Side-chain preferences of a minibinder against a bacterial head-tail adaptor protein

A phenylalanine near the N terminus of the target, a bacterial head-tail adaptor protein, marked the site studied here. It lay in a leucine-rich helical segment, and nearby loops and strands added further hydrophobic, polar and charged side chains. The binder was a 69-residue minibinder with three helices.

Target sequence: MPAFSGALDLLFADPNLAQEAWHRDSEGQFTRIRIIMRRNDDVTTFGAARLVSETLRFDVRVSELPAPRPDEQILLGEETFLIQGEPIRDRERLIWTIEAAPA

Starting binder sequence: SSRREFYRRAWDWYDRNFPDLAIYAAAALVKAAHESRTEEAMFASFRRILIEEVGLSEEEAERAVRELR

A model of the two together, with the target as the first chain:
Amino acid sequence: MPAFSGALDLLFADPNLAQEAWHRDSEGQFTRIRIIMRRNDDVTTFGAARLVSETLRFDVRVSELPAPRPDEQILLGEETFLIQGEPIRDRERLIWTIEAAPA
Amino acid sequence: SSRREFYRRAWDWYDRNFPDLAIYAAAALVKAAHESRTEEAMFASFRRILIEEVGLSEEEAERAVRELR
């Protein structure tokens, strides 16, 4: 799918689907990335009922983040998450799918 | 905006139903929207891109379009 990289760039630039986040590597270096969340929470977690920390699943382009590793940080808004397990690269090697849990 | 809500609904549907292809289906939709002046042209383009570029079967592409309309 070499011709599809342009469509991916349009997708990740789209403010309706993608949002800004930051990756911090094990040496403390920050990279600005755009991510697409795989699944939104169903609504309405009540106040104190934020009892379940949720694992995020999201996609990011390999071109923006070449070498994400377990335990590195993802900053999204005011929240920090830790990458859990090995990021999964897609068959075309264009996208990382990453799971991250609240720090 | 209603376009933001449409795209998020589409993304959620593809992530649930075609998780291995969701990102490519979403890219196809954005591309179709950029190339089309009407909603009908957008859906026709989207169907074509899903088959020809993403690699869905005709049945899968028809279902994806139907569920999004």
């Amino acid at each position: 799918m070499p011709a599809f990289s342009g469509a991916l760039d349009l997708l990740f630039a789209d403010p309706n689907l993608a949002q800004e986040a930051w990756h911090r590597d094990s040496e403390g270096q920050f990279t600005r990335i755009r991510i697409i969340m795989r699944r939104n929470d169903d609504v309405t977690t009540f106040g104190a009922a934020r009892l379940v920390s949720e694992t995020l699943r999201f996609d990011v382009r390999v071109s923006e983040l070449p070498a994400p590793r377990p335990d590195e940080q993802i900053l999204l808004g005011e929240e920090t998450f830790l990458i859990q397990g090995e990021p999964i690269r897609d068959r075309e090697r264009l996208i990382w799918t990453i799971e991250a849990a609240p720090a | 905006s209603s376009r933001r809500e449409f795209y998020r609904r589409a993304w959620d549907w593809y992530d649930r139903n075609f998780p291995d292809l969701a990102i490519y289906a979403a890219a196809a939709l954005v591309k179709a929207a950029h190339e089309s002046r009407t909603e009908e042209a957008m859906f026709a383009s989207f169907r074509r891109i899903l088959i020809e570029e993403v690699g869905l079967s005709e049945e899968e592409a028809e279902r994806a379009v139907r569920e999004l309309r």

All structures and all changes in binding were computational predictions, and none was checked by experiment.

In the starting model, binder helix 2 laid Ile23, Tyr24, Ala26, Ala27, Val30, Lys31 and His34 along the target's hydrophobic stretch from Phe4 to Phe12. Helix 1 reached the target loop around Asn16 and the segment from Ile36 to Arg39, while helix 3 met target Phe4. Each candidate carried one binder mutation and was compared with the running best, initially the starting design.

The mutation p.Lys31Leu, in helix 2, was predicted to be deleterious. Lysine had rested against target Ala7, and leucine added target Ala3 and Phe4. Although some contacts also formed elsewhere, binder Tyr7 lost its hold on target Asp14, Asn16 and Leu17, which may have outweighed the gains.

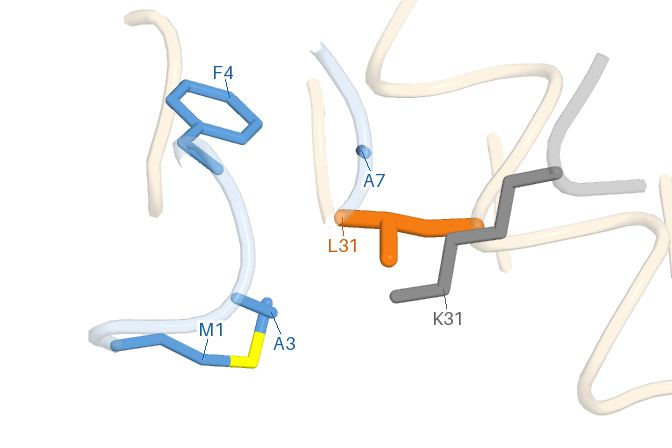
The p.Lys31Leu site, with the old side chain in gray, the new one in orange, and target Met1, Ala3, Phe4 and Ala7 in blue. Here and below, any dashes link polar atoms that lie close in one sampled model; a bond that most other predictions lack is treated as absent in the text.

Near the start of helix 1, p.Arg3Gly was disfavored by the calculation. Arginine had only grazed target Asn16, and glycine made no consistent contact. Binder Tyr7 left target Asp14 and Asn16, and binder Trp11 lost its hydrogen bond to the backbone of target Met37, suggesting a less securely seated helix.

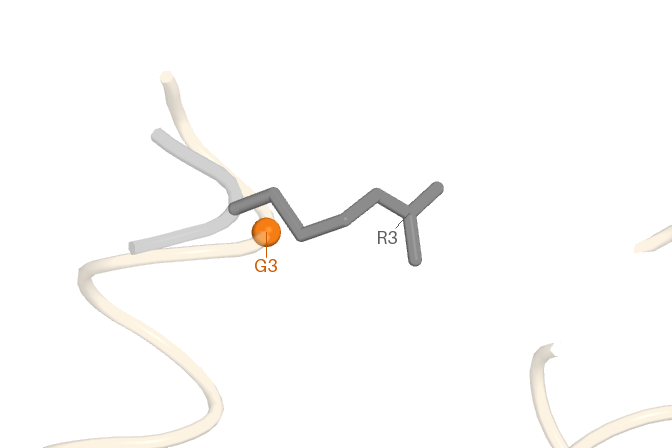
The p.Arg3Gly site, with the old binder superimposed on the new pose and no target residue near enough to be drawn.

At the same position, p.Arg3Ala was predicted to be damaging. The candidate could not be placed reliably on the target, so its contacts offered no explanation. Because alanine forms helices readily, the two results together suggested that arginine contributed something beyond helix propensity.

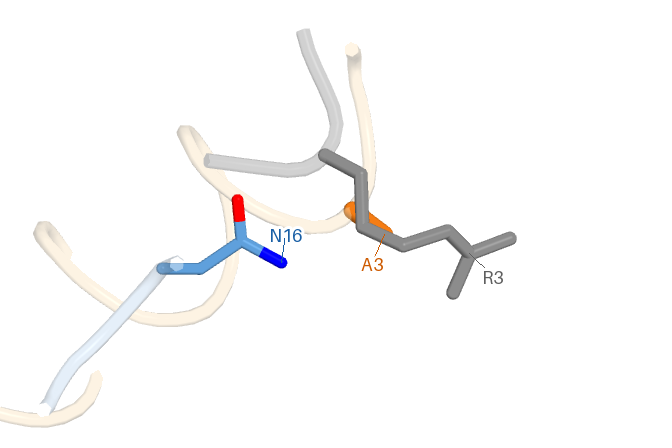
The p.Arg3Ala candidate superimposed on the earlier design's pose, beside target Asn16.

The calculation strongly disfavored p.Ala27Glu in helix 2. Alanine had nestled among target Phe4, Ala7, Leu8 and Leu11, whereas the glutamate candidate gave no dependable binding mode. This snug, nonpolar space probably could neither fit a longer side chain nor compensate for a buried charge.

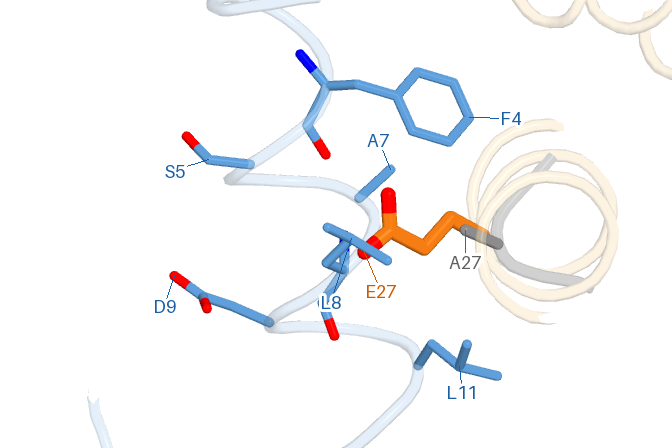
The p.Ala27Glu candidate superimposed on the earlier design's pose, with target Phe4, Ser5, Ala7, Leu8, Asp9 and Leu11.

In helix 3, p.Glu53Tyr was predicted to be deleterious. Glutamate had lain against target Phe4. An aromatic ring might in principle pair with that residue, but the candidate's placement was too uncertain to reveal new contacts or a cause.

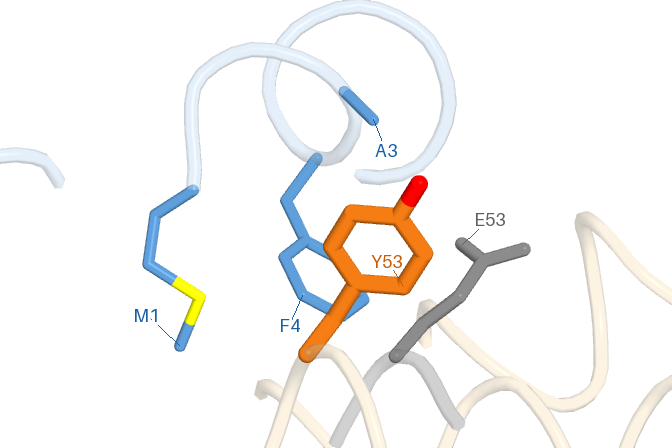
The p.Glu53Tyr site with target Met1, Ala3 and Phe4.

The mutation p.Ala26Met, in helix 2, was predicted to be strongly beneficial, and this candidate became the running best. Alanine had touched target Leu11, while methionine reached target Leu17 instead. Binder Ser1 gained a hydrogen bond to target Asn16, although binder Tyr7 left target Asp14, and binder Trp11 and Asp15 lost their hydrogen bonds to the target backbone at Met37 and Arg39. The long, flexible side chain plausibly filled hydrophobic space that alanine had left open.

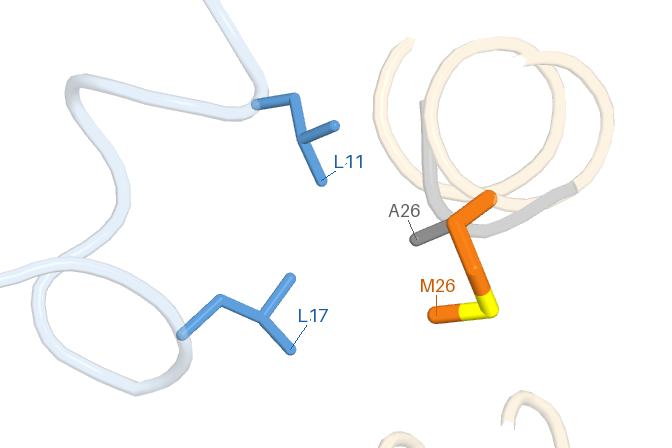
The p.Ala26Met site with target Leu11 and Leu17.

With binder Met26 carried forward, p.Tyr7His in helix 1 was disfavored by the calculation. Tyrosine had pressed against target Asn16 and Leu17, but histidine only brushed target Asp14 and Leu17. Binder Ser1 and Arg3 also lost target Asn16, while hydrogen bonds formed around target Arg38. The smaller, more polar ring appeared to cover the Asn16 loop less well.

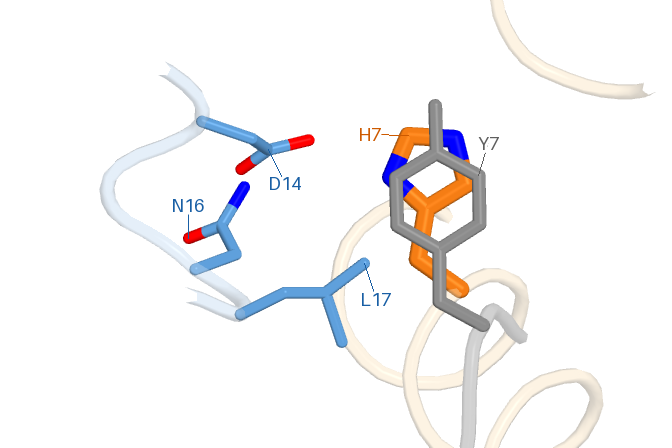
The p.Tyr7His site with target Asp14, Asn16 and Leu17.

One helical turn earlier, p.Arg4Ser was predicted to be damaging. Serine preserved the contact with target Asn16 but not arginine's hydrogen bond to the backbone of target Pro15, presumably for lack of reach. An added contact between binder Met26 and target Leu11 apparently did not compensate.

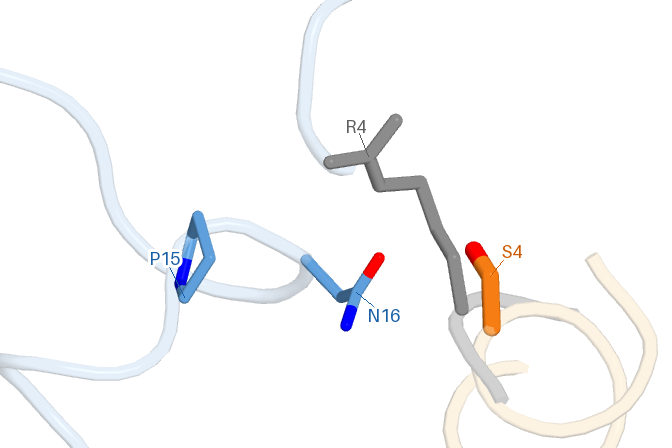
The p.Arg4Ser site with target Pro15 and Asn16.

The helix 2 mutation p.Leu21Tyr was predicted to be neutral and was not retained. Neither side chain engaged the target consistently, and the only gain was a contact between binder Ala27 and target Phe4. This was compatible with a position outside the binding face.

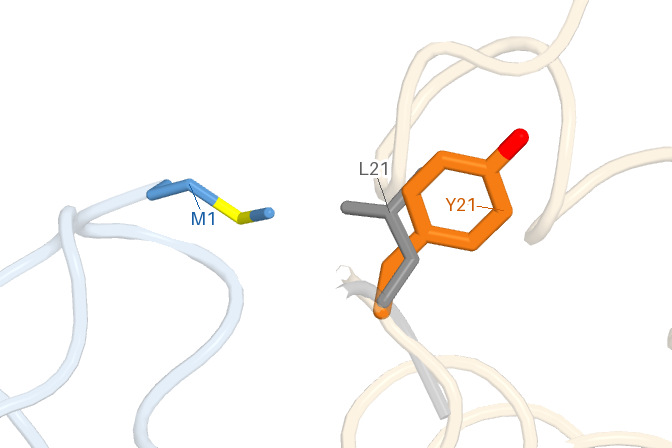
The p.Leu21Tyr site with target Met1.

Farther along helix 2, p.Val30Trp was predicted to be strongly deleterious. Tryptophan kept valine's contacts with target Leu10 and Leu11 and extended to target Asp14. Hydrogen bonds formed around target Arg38, but binder Ser1, Arg3 and Tyr7 all parted from target Asn16. The bulky indole may have wedged the start of helix 1 away from that loop.

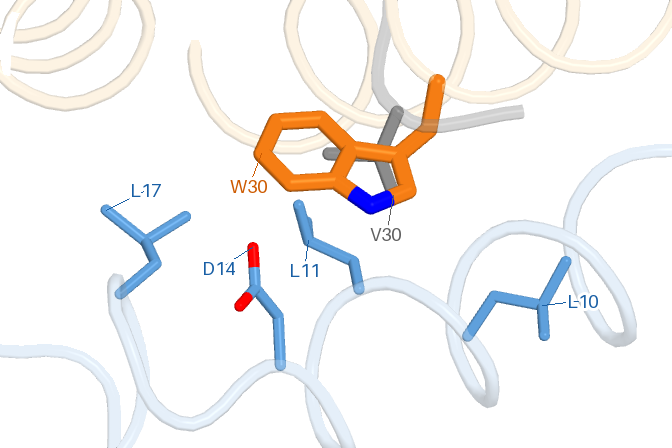
The p.Val30Trp site with target Leu10, Leu11, Asp14 and Leu17.

In helix 3, p.Val54Leu was predicted to be tolerated without advantage, leaving the running best unchanged. Leucine met target Phe4 as valine had, suggesting that either aliphatic side chain could cover the ring.

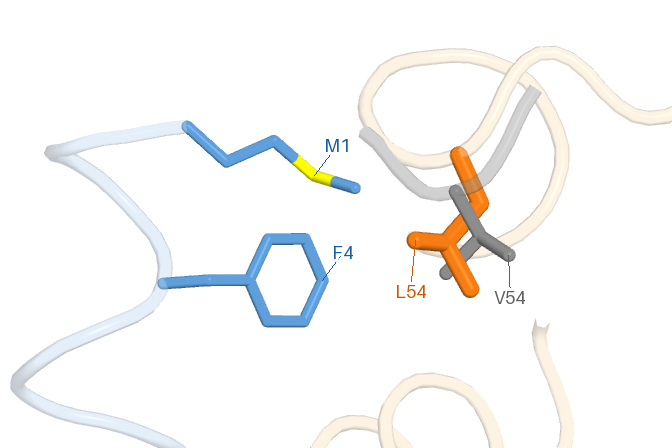
The p.Val54Leu site with target Met1 and Phe4.

The mutation p.Lys31Phe, in helix 2, was predicted to be neutral and was not carried forward. The ring exchanged lysine's contact with target Ala7 for target Pro2 and Leu10. Binder Tyr24 gained hydrogen bonds to the backbone of target Arg91 and Glu92 but left target Leu8, so gains and losses may have balanced. Like leucine in the starting design, phenylalanine gave no sign that this position rewarded hydrophobicity.

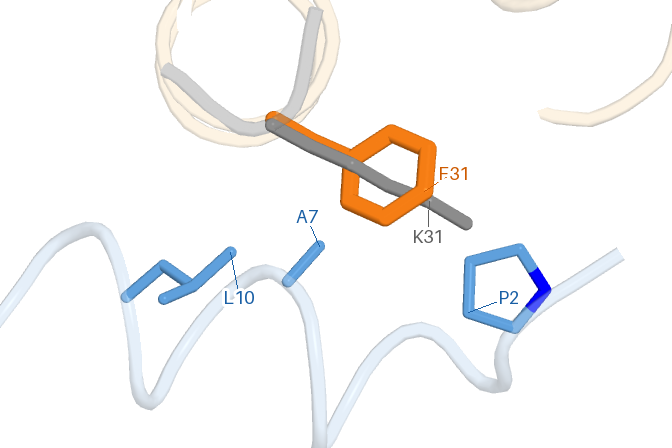
The p.Lys31Phe site with target Pro2, Ala7 and Leu10.

The calculation disfavored p.Val54Ala in helix 3. Unlike valine, alanine had no lasting contact with target Phe4. Binder Ser1 also lost its hydrogen bond to target Asn16, and binder Met26 left target Leu17. Given the tolerance for leucine, this position seemed to need enough nonpolar bulk to reach the target ring.

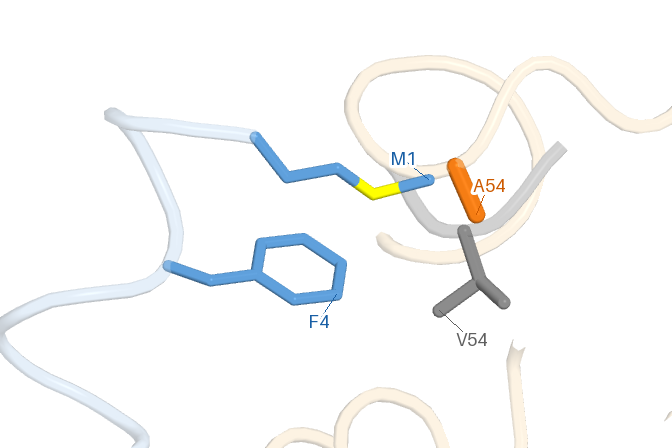
The p.Val54Ala site with target Met1 and Phe4.

In helix 2, p.Tyr24His was predicted to be severely damaging. Histidine retained the contact with target Phe4 and the hydrogen bond to target Asp90, but lost target Leu8 and Glu92. The binder shifted on the target, with helix 1 giving up contacts at target Asn16 and gaining others from Met37 to Arg39. The hydrogen bond alone therefore seemed insufficient, and tyrosine's larger ring probably helped set the binder's orientation.

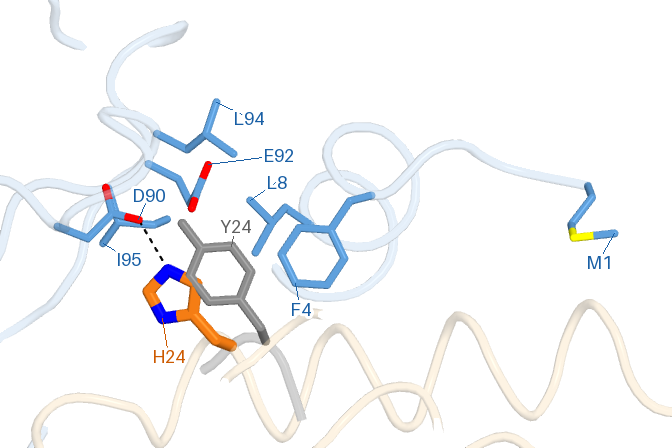
The p.Tyr24His site with target Met1, Phe4, Leu8, Asp90, Glu92, Leu94 and Ile95.

The helix 1 mutation p.Trp11Leu was favored by the calculation and joined Met26 in the running best. Tryptophan had lain against target Leu11, Leu17, Ile36 and Arg38, whereas the new leucine only skimmed target Leu17, Ile36 and Met37. The backbone of binder Pro19 gained a hydrogen bond to target Arg38, binder Ile23 reached target Ile36, and binder Met26 moved from target Leu17 to target Leu11. Removing bulk may have let these neighbors settle more closely.

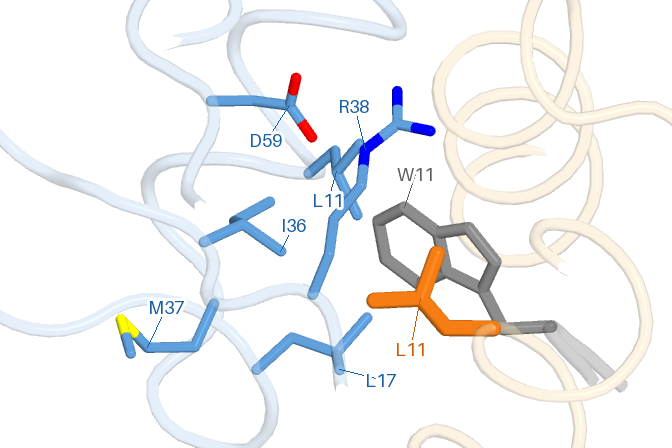
The p.Trp11Leu site with target Leu11, Leu17, Ile36, Met37, Arg38 and Asp59.

On that background, p.Met26Phe in helix 2 was strongly disfavored by the calculation. Phenylalanine kept methionine's contact with target Leu11 and added target Leu17, but binder Arg3 and Tyr7 lost target Asn16, and binder Ile23 lost target Ile36. The rigid ring probably disturbed packing to which methionine could adapt.

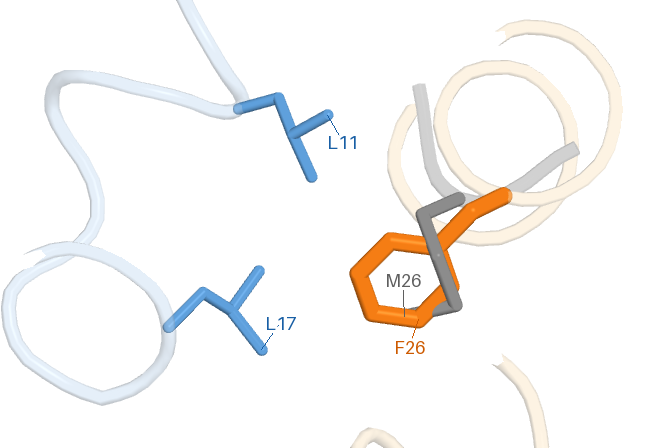
The p.Met26Phe site with target Leu11 and Leu17.

In helix 1, p.Asp12Glu was predicted to be neutral, and aspartate was retained. Aspartate had formed a salt bridge with target Arg39, whereas glutamate found no stable partner. Binder Met26 regained target Leu17 as binder Ile23 left target Leu11. The salt bridge appeared either to contribute little or to be offset by this repacking.

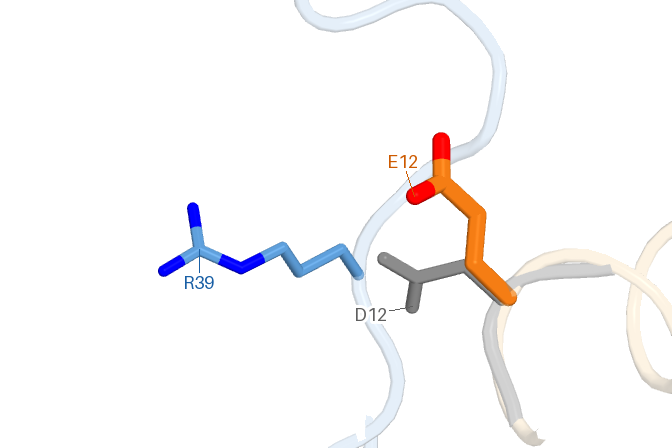
The p.Asp12Glu site with target Arg39.

The mutation p.Ile23Tyr, in helix 2, was predicted to be strongly deleterious. Tyrosine kept isoleucine's contacts with target Leu11, Ile36, Asp59 and Ile95, added target Leu8, Phe12 and Arg38, and formed a hydrogen bond to target Asp59. However, binder Pro19 lost its backbone hydrogen bond to target Arg38, and binder Ala27 and His34 left target Leu11 and Leu10, respectively. The larger residue may have propped helix 2 away from the surface despite its own added contacts.

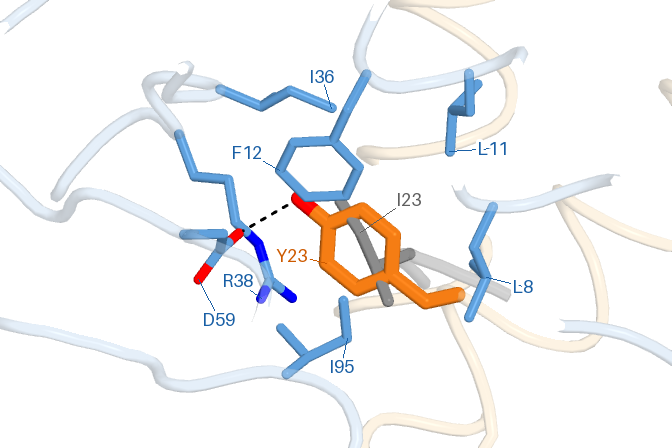
The p.Ile23Tyr site with target Leu8, Leu11, Phe12, Ile36, Arg38, Asp59 and Ile95.

The best design overall combined p.Ala26Met and p.Trp11Leu. It was strongly favored by the calculation over the starting design, and its interface was predicted with confidence.

Final binder sequence: SSRREFYRRALDWYDRNFPDLAIYAMAALVKAAHESRTEEAMFASFRRILIEEVGLSEEEAERAVRELR

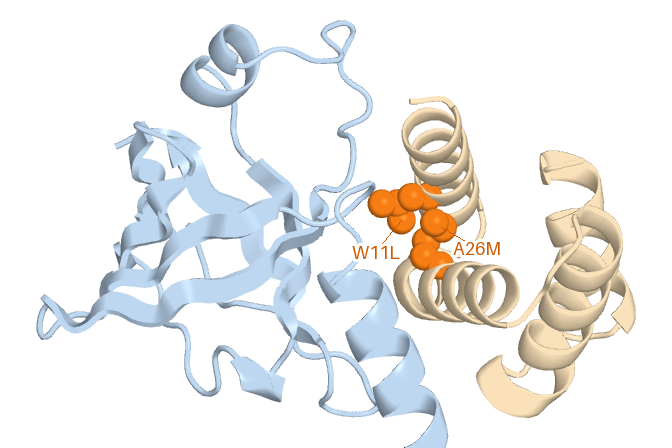
The whole final complex, with the target in pale blue, the binder in pale orange, and the side chains changed by p.Trp11Leu and p.Ala26Met as orange spheres.

Taken together, the predictions favored a binder whose helix 2 fitted closely against the hydrophobic surface around target Phe4 and Leu11. The preferred binder residues were a branched aliphatic Ile23, a small Ala27, a compact Val30 and a flexible Met26, with Tyr24 supplying both aromatic packing and a hydrogen bond to target Asp90. In helix 3, valine or leucine at position 54 covered target Phe4, and glutamate was preferred to tyrosine at 53. In helix 1, the predictions favored keeping Arg3, Arg4 and Tyr7 beside target Asn16, and leucine over tryptophan at position 11. Binder Asp15 formed salt bridges with target Arg38 and Arg57 in the final model, but its importance was not tested.

The mutations to avoid, according to the calculation, were large aromatic rings at binder positions 23, 26 and 30, glutamate at 27, leucine at 31, and the smaller side chains tried at 3, 4, 7, 24 and 54. Added contacts at a mutated residue were a poor guide on their own, and the predictions generally favored side chains sized so that helix 2 and the start of helix 1 could both stay against the target.